# Fitting a nanobody to the sulfur reduction protein DsrE

This site on DsrE, a sulfur reduction protein from Acholeplasmataceae, poses a problem of mixed chemistry. Aliphatic and aromatic side chains lie close to polar and charged ones, so a binder must cover oily surface without stranding groups that need water or a hydrogen-bond partner. All structures and binding effects described here are computed, not measured.

Target sequence: MKVLFHIDEISKWSLLSANIKNILKENPSLSVSVVANAEAVDLFATQISLEKNVTYFVCNNALTSRKIDKTKLVSNIEITPSGVYKILLLQEEGYKYIKP

Starting nanobody: QVQLVESGGGLVQAGGSLRLSCAASGIDSDIKLLGWYRQAPGKERELVAGIDTDSGSTYYADSVKGRFTISRDNAKNTVYLQMNSLKPEDTAVYYCAALSLGSSFRIYWGQGTQVTVSS

Predicted starting complex, target first:
């Protein structure tokens, strides 16, 4: 089973992290991806901890419009041209959508 | 509630142009993409073009890049699809669509408008 979490608000980071930890505790074999867009892309230029074995996609359109220096982004993320379009593509791949 | 009303379809000769319009109402902050899908007979619906409601970024299927242009009148929530250099393979029912990314994933659909391109 494949799960996609969508985050677009900075204030949801702690809830997102807890949800990911809980769902992987219930089923460690889940494929989990995160898509961040809008203001939430700011998080990835800060000292955050990423969950292990989770793929993080960060919207480039949002990074550019918010003028975030990409050299300051945390490691182990994937920059995607558009977060919304990545969500559509992942849905076509059978990911279930969750927005904390 | 989201409502989408398409107009502008019709019969056109290959190489011609059409402009589709979609009047959208009931759009809230959960609607993240407005766009156009199409469905040819015997085929699944496919995304043709989309516009991100927050950033204004546009996206096109490879088969239409350089020929079709999506645009939006932000004040009116009206979405346009300018279709140039039309080919017989562009013949389909074109649907205006709105993607909701709220608590759940949902696509809202218009009723569709027929586009027929004769050779």
């Amino acid at each position: 089973m494949k799960v996609l979490f969508h985050i677009d608000e900075i204030s949801k980071w702690s809830l997102l992290s807890a949800n990911i930890k809980n769902i992987l505790k219930e089923n460690p074999s889940l494929s989990v991806s995160v898509v961040a867009n809008a203001e939430a892309v700011d998080l990835f230029a800060t000292q955050i901890s990423l969950e292990k074995n989770v793929t993080y996609f960060v919207c480039n359109n949002a990074l550019t419009s918010r003028k975030i220096d990409k050299t300051k982004l945390v490691s182990n993320i994937e920059i995607t041209p558009s977060g919304v379009y990545k969500i559509l593509l992942l849905q076509e791949e059978g990911y279930k959508y969750i927005k904390p | 509630q989201v409502q989408l009303v398409e107009s502008g379809g019709g019969l056109v000769q290959a190489g011609g142009s059409l402009r589709l319009s979609c009047a959208a109402s009931g759009i809230d902050s959960d609607i993240k993409l407005l766009g156009w899908y199409r469905q040819a007979p015997g085929k699944e619906r496919e995304l043709v073009a989309g516009i991100d409601t927050d950033s204004g970024s546009t996206y096109y299927a490879d088969s239409v890049k350089g020929r079709f242009t999506i645009s939006r009148d932000n004040a009116k929530n009206t979405v346009y699809l300018q279709m140039n250099s039309l080919k017989p393979e562009d013949t389909a029912v074109y649907y205006c669509a709105a993607l909701s990314l709220g608590s759940s994933f949902r696509i809202y659909w218009g009723q569709g408008t027929q586009v027929t391109v004769s050779s």

Residues are numbered sequentially along each chain, not by an antibody scheme. Every mutation is in the binder, and each mutant is made from and compared with the current lead, initially the starting nanobody.

## Mutant 1: Y59N/G102Y

Problem: Does Y59N/G102Y affect how the nanobody binds?

Solution: It seems to: predicted binding weakens. In the lead, Y59 of CDR2 hydrogen-bonds to target N61 and S82, while G102 of CDR3 grazes target Y97 and K99. The mutant cannot be placed reliably. Asparagine may be too short, or the new tyrosine too bulky. The starting design remains the lead.

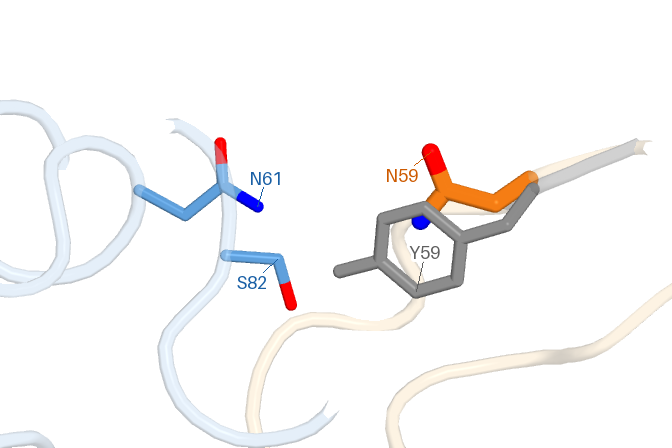
Y59N overlaid on the earlier pose near target N61 and S82, with the old side chain gray, the new one orange and target residues blue. These views use one predicted model apiece and draw its polar contacts as dashes; the text goes by what most predictions agree on, which may be fewer bonds.

## Mutant 2: S55K/Y59S

Problem: Would S55K/Y59S be a stronger or a weaker candidate?

Solution: Weaker, the prediction suggests. In CDR2, S55 only brushes target N61, while Y59 bonds to N61 and S82. With lysine and serine in their places, no dependable pose emerges. Losing the ring at 59 is a plausible cause, though the added charge could also matter. Neither mutation is kept.

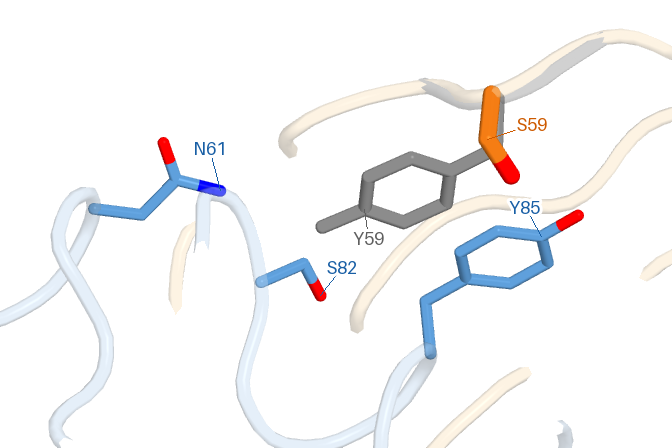
Y59S overlaid on the earlier pose near target N61, S82 and Y85.

## Mutant 3: D30S/S100Y

Problem: Is D30S/S100Y an improvement or a regression?

Solution: A predicted regression. Neither D30 in CDR1 nor S100 in CDR3 contacts the target consistently, and the mutant's pose is uncertain, so contacts do not explain the result. The lead is unchanged.

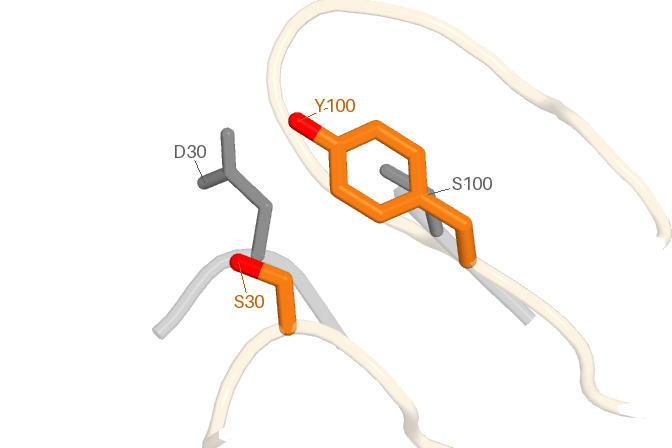
D30S and S100Y, with no target residue close enough to draw.

## Mutant 4: Y59F/S103G

Problem: What is the expected affinity change for Y59F/S103G?

Solution: A large predicted increase. Without its hydroxyl, binder residue 59 gives up hydrogen bonds to target N61 and S82 and rests against target Y85. In CDR3, S103 has no stable contact, whereas G103 lightly touches target Y97 and K99. Nonpolar packing may suit position 59 better than hydrogen bonding, and glycine may ease the loop's turn, but their shares cannot be separated. This mutant becomes the current lead.

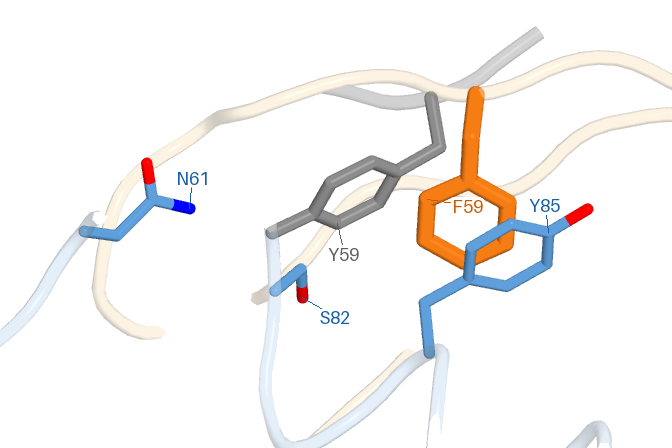
Y59F with target N61, S82 and Y85.

## Mutant 5: L33F/F59Y

Problem: What does L33F/F59Y do to the interaction?

Solution: It is predicted to loosen it greatly. In CDR1, L33 contacts target V84, and F33 extends to Y85 and L88 too. The restored Y59 keeps target Y85 and adds S82, but framework L47 loses target L88. More contacts need not mean a better fit: the rigid F33 may crowd the interface, or the hydroxyl may be costly to bury. Both mutations are dropped.

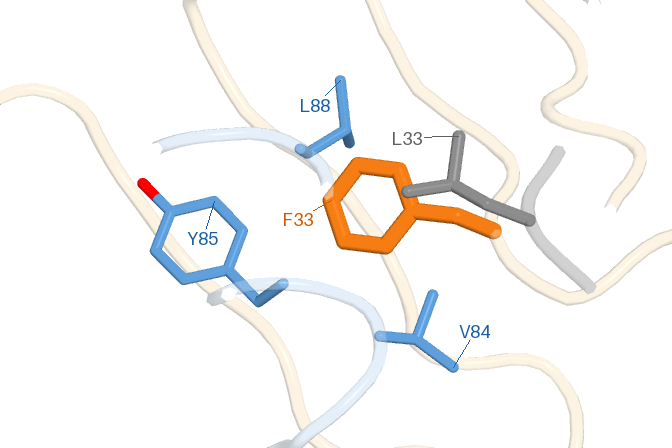
L33F with target V84, Y85 and L88.

## Mutant 6: S57Y/L101N

Problem: Does S57Y/L101N weaken binding?

Solution: Yes, severely, by the prediction. In the lead, S57 of CDR2 hydrogen-bonds to target N61, and L101 of CDR3 nestles among target H6, V84, I87 and Y97. The mutant has no trustworthy pose. An amide probably replaces leucine poorly in that largely nonpolar niche, and tyrosine may not fit at 57. The lead stands.

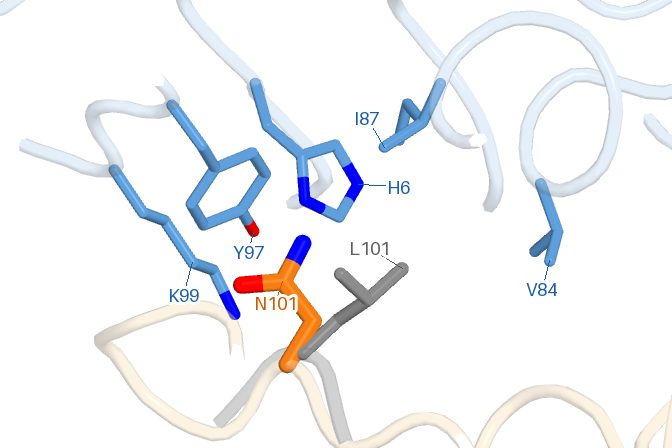
L101N overlaid on the earlier pose near target H6, V84, I87, Y97 and K99.

## Mutant 7: F105H

Problem: Does F105H affect binding?

Solution: It seems to: predicted binding weakens sharply. F105 in CDR3 lies against target I87, L88, Q91 and Y97, and with histidine the model finds no convincing arrangement. This lone mutation suggests that aromaticity is not enough, since the smaller, more polar ring covers oily surface less well. F105 stays.

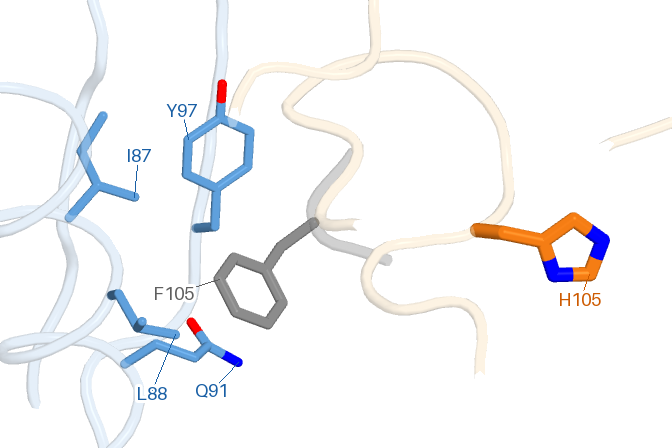
F105H overlaid on the earlier pose near target I87, L88, Q91 and Y97.

## Mutant 8: K32R/L33M

Problem: Would K32R/L33M be a stronger or a weaker candidate?

Solution: Stronger, according to the model. In the current lead, K32 of CDR1 leans on target V84; R32 instead forms a salt bridge with target D8. M33 keeps leucine's contact with V84 and adds target L88. Binder F59 gains both V84 and L88, while binder L101 loses V84 but gains a backbone hydrogen bond to target K99. Arginine's reach and methionine's flexibility may both help. The pair is carried forward.

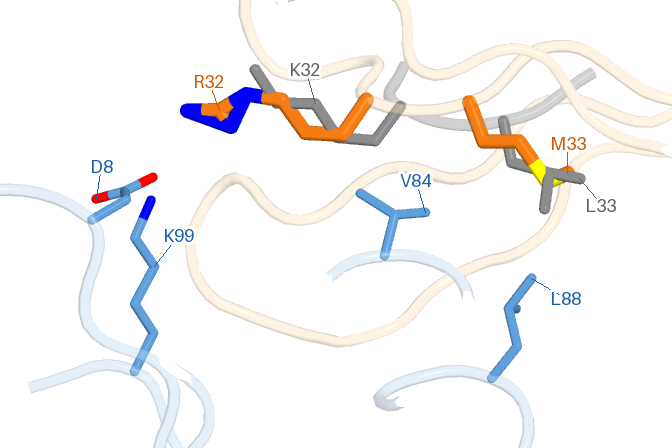
L33M and K32R with target D8, V84, L88 and K99.

## Mutant 9: S57D/F59I

Problem: Is S57D/F59I an improvement or a regression?

Solution: A major predicted regression. D57 retains serine's hydrogen bond and packing with target N61. However, F59 spans target V84, Y85 and L88, and I59 reaches only Y85. Binder L101 gains a backbone hydrogen bond to target Y97, which does not rescue the mutant. The lost packing, the new charge or both may be responsible. Neither mutation is kept.

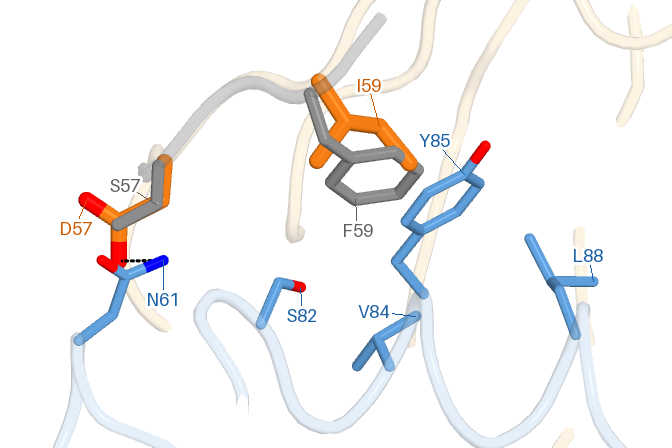
F59I and S57D with target N61, S82, V84, Y85 and L88.

## Mutant 10: S55T

Problem: What affinity change is expected for S55T?

Solution: A predicted increase. Binder S55 has no lasting contact in the current lead, whereas T55 sits against target N61. Threonine's extra methyl group probably fills a small gap while preserving the hydroxyl. This mutant takes the lead.

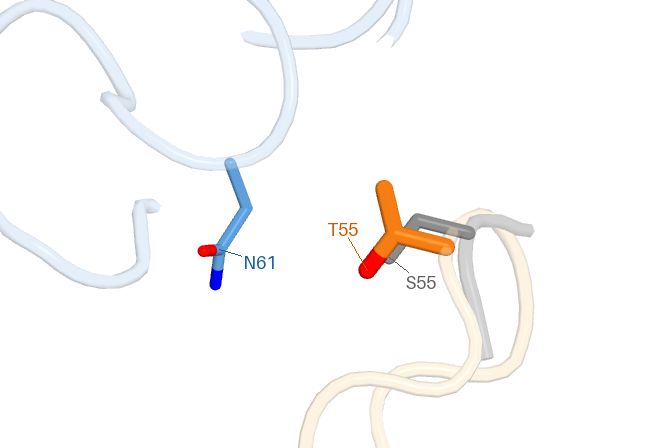
S55T with target N61.

## Mutant 11: S57R

Problem: What does S57R do to the interaction?

Solution: In the model, it loosens it considerably. Binder R57 hydrogen-bonds and packs with target N61 just as serine does, so the contacts do not account for the drop. Arginine's bulk or charge may be unwelcome here. The lead keeps S57.

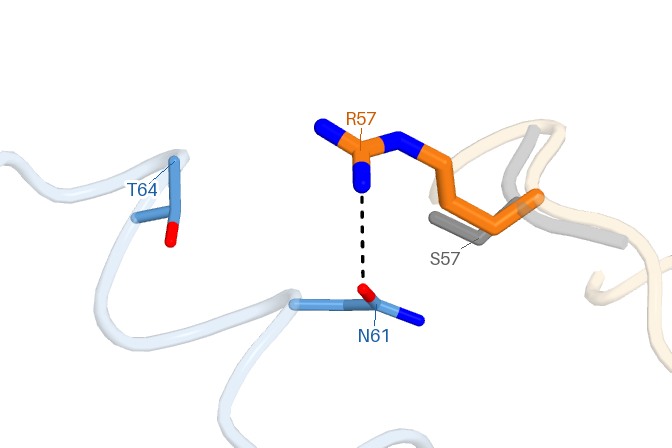
S57R with target N61 and T64.

## Mutant 12: D52W

Problem: Does D52W weaken binding?

Solution: Yes, a steep loss is predicted. D52 in CDR2 makes only glancing contact with target V84, and the tryptophan mutant cannot be positioned with confidence. There may be no room for so large a ring, or aspartate may help shape the loop. D52 is retained.

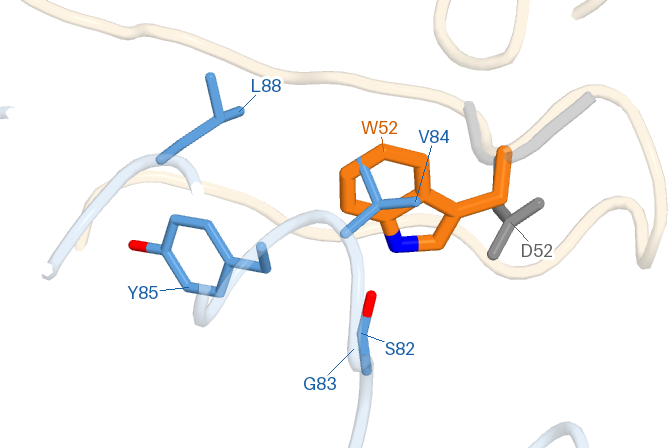
D52W overlaid on the earlier pose near target S82, G83, V84, Y85 and L88.

## Mutant 13: G103N

Problem: Does G103N affect binding?

Solution: It doesn't appear to: predicted binding is about the same. Binder G103 skims target Y97 and K99, and N103 skims only Y97. Framework L47 loses target L88 with little apparent cost. Position 103 seems peripheral and does not strictly need glycine. The lead is unchanged.

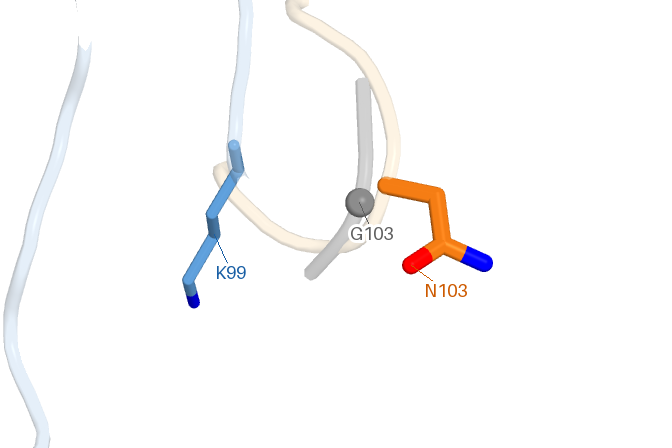
G103N with target K99.

## Mutant 14: S57G/S100Y

Problem: Would S57G/S100Y be a stronger or a weaker candidate?

Solution: Stronger, as modelled. Glycine at 57 gives up serine's hydrogen bond and only grazes target N61, while binder residue 100 has no consistent contact before or after. Contacts do not explain the gain, though altered loop conformation might. S100Y also appears in mutant 3, so it is no guarantee of improvement. Both mutations enter the lead.

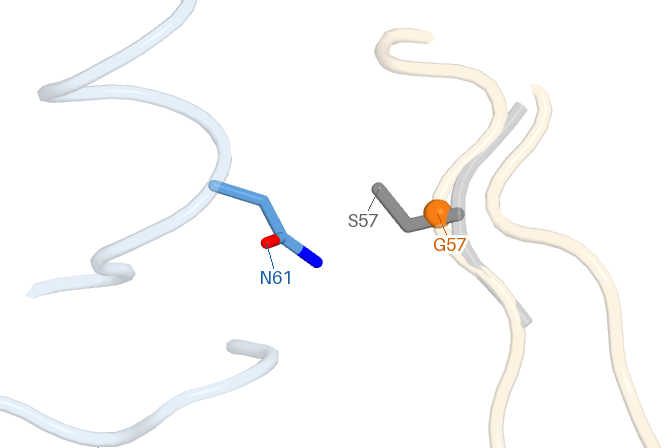
S57G with target N61.

## Mutant 15: G57Q/L99G

Problem: Is G57Q/L99G an improvement or a regression?

Solution: A large predicted regression. In the lead, binder G57 just reaches target N61, and L99 of CDR3 rests on target L88. The mutant's placement is unreliable. Glycine at 99 removes a hydrophobic side chain and may slacken the loop, while glutamine may be too large for 57. The lead stands.

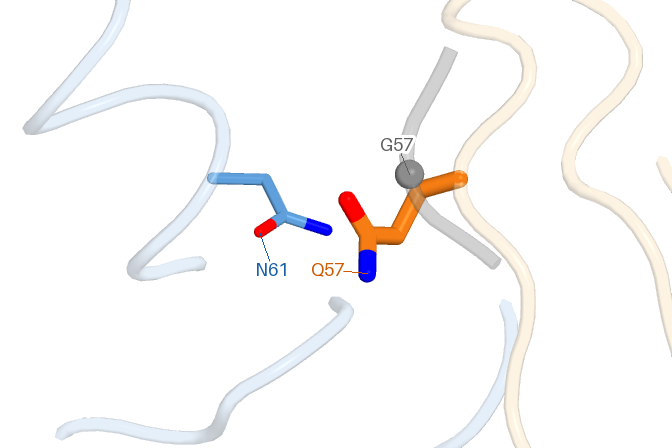
G57Q with target N61.

## Mutant 16: D54L/L101E

Problem: What is the expected affinity change for D54L/L101E?

Solution: A large predicted decrease. D54 in CDR2 scarcely meets target A38, whereas binder L101 fits against target H6, I87 and Y97, with a backbone hydrogen bond to K99. No credible pose results from the mutations. Burying a carboxylate in leucine's niche is probably costly, although D54L may contribute. Both are discarded.

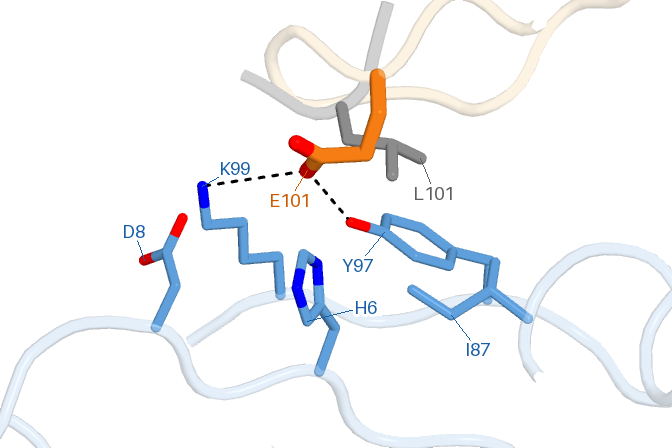
L101E with target H6, D8, I87, Y97 and K99.

## Mutant 17: L99A/S104G

Problem: What does L99A/S104G do to the interaction?

Solution: It is expected to loosen it substantially. Binder L99 presses on target L88, which A99 hardly reaches. In the same loop, residue 104 brushes target Y97 as either serine or glycine. Binder L101 gains target V84 and binder G102 gains a backbone hydrogen bond to target K99, without making up the loss. Shortening residue 99 is a likely cause, though extra flexibility at 104 may matter. The lead is unchanged.

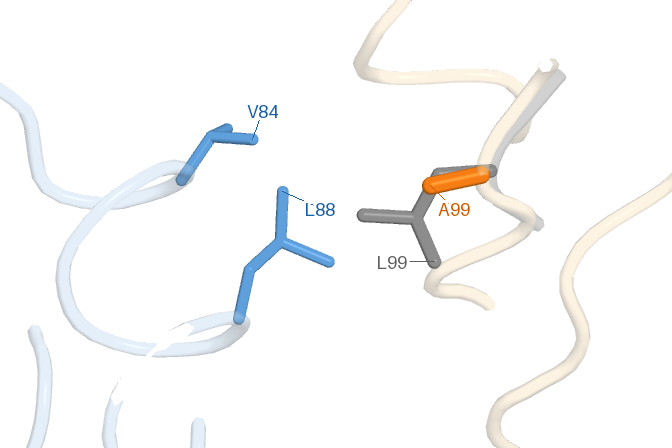
L99A with target V84 and L88.

## What this target wants from a binder

The best design is mutant 14, which carries K32R/L33M/S55T/S57G/Y59F/S100Y/S103G. Its interface is modelled with confidence, and it is predicted to bind far better than the starting nanobody.

Final nanobody: QVQLVESGGGLVQAGGSLRLSCAASGIDSDIRMLGWYRQAPGKERELVAGIDTDTGGTFYADSVKGRFTISRDNAKNTVYLQMNSLKPEDTAVYYCAALYLGGSFRIYWGQGTQVTVSS

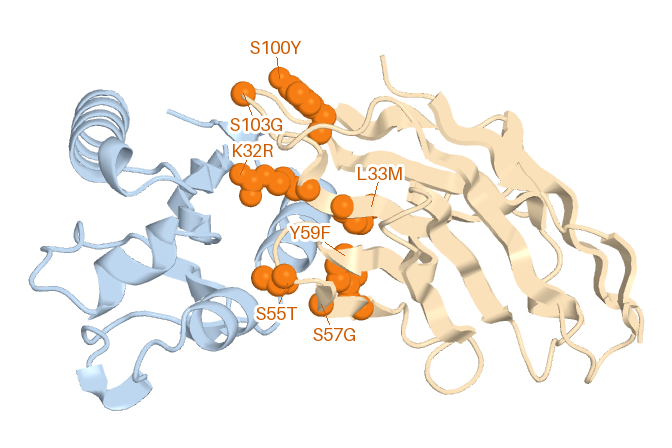
The final complex, with the target pale blue, the binder pale orange and side chains that differ from the start as orange spheres.

The predictions favor hydrophobic coverage of the target's helical V84, Y85, I87 and L88. Binder F59 offers a flat nonpolar ring, supported by flexible M33, framework L47 and a full-length leucine at 99. In CDR3, L101 and F105 extend that coverage toward target Y97, and F105 has the clearest evidence from a single mutation.

Around this core, they favor arginine at binder position 32, paired with target D8 despite the nearby positive charge of target K99. Beside target N61, they favor small residues: threonine at 55 and glycine or serine at 57. Position 103 tolerates glycine or asparagine.

The predictions argue against histidine at binder position 105, tryptophan at 52 and arginine at 57. With less certainty, because the mutations come in pairs, they also disfavor polar residues at 101, shorter side chains at 99, phenylalanine at 33, other bulky or charged residues at 57 and loss of the ring at 59.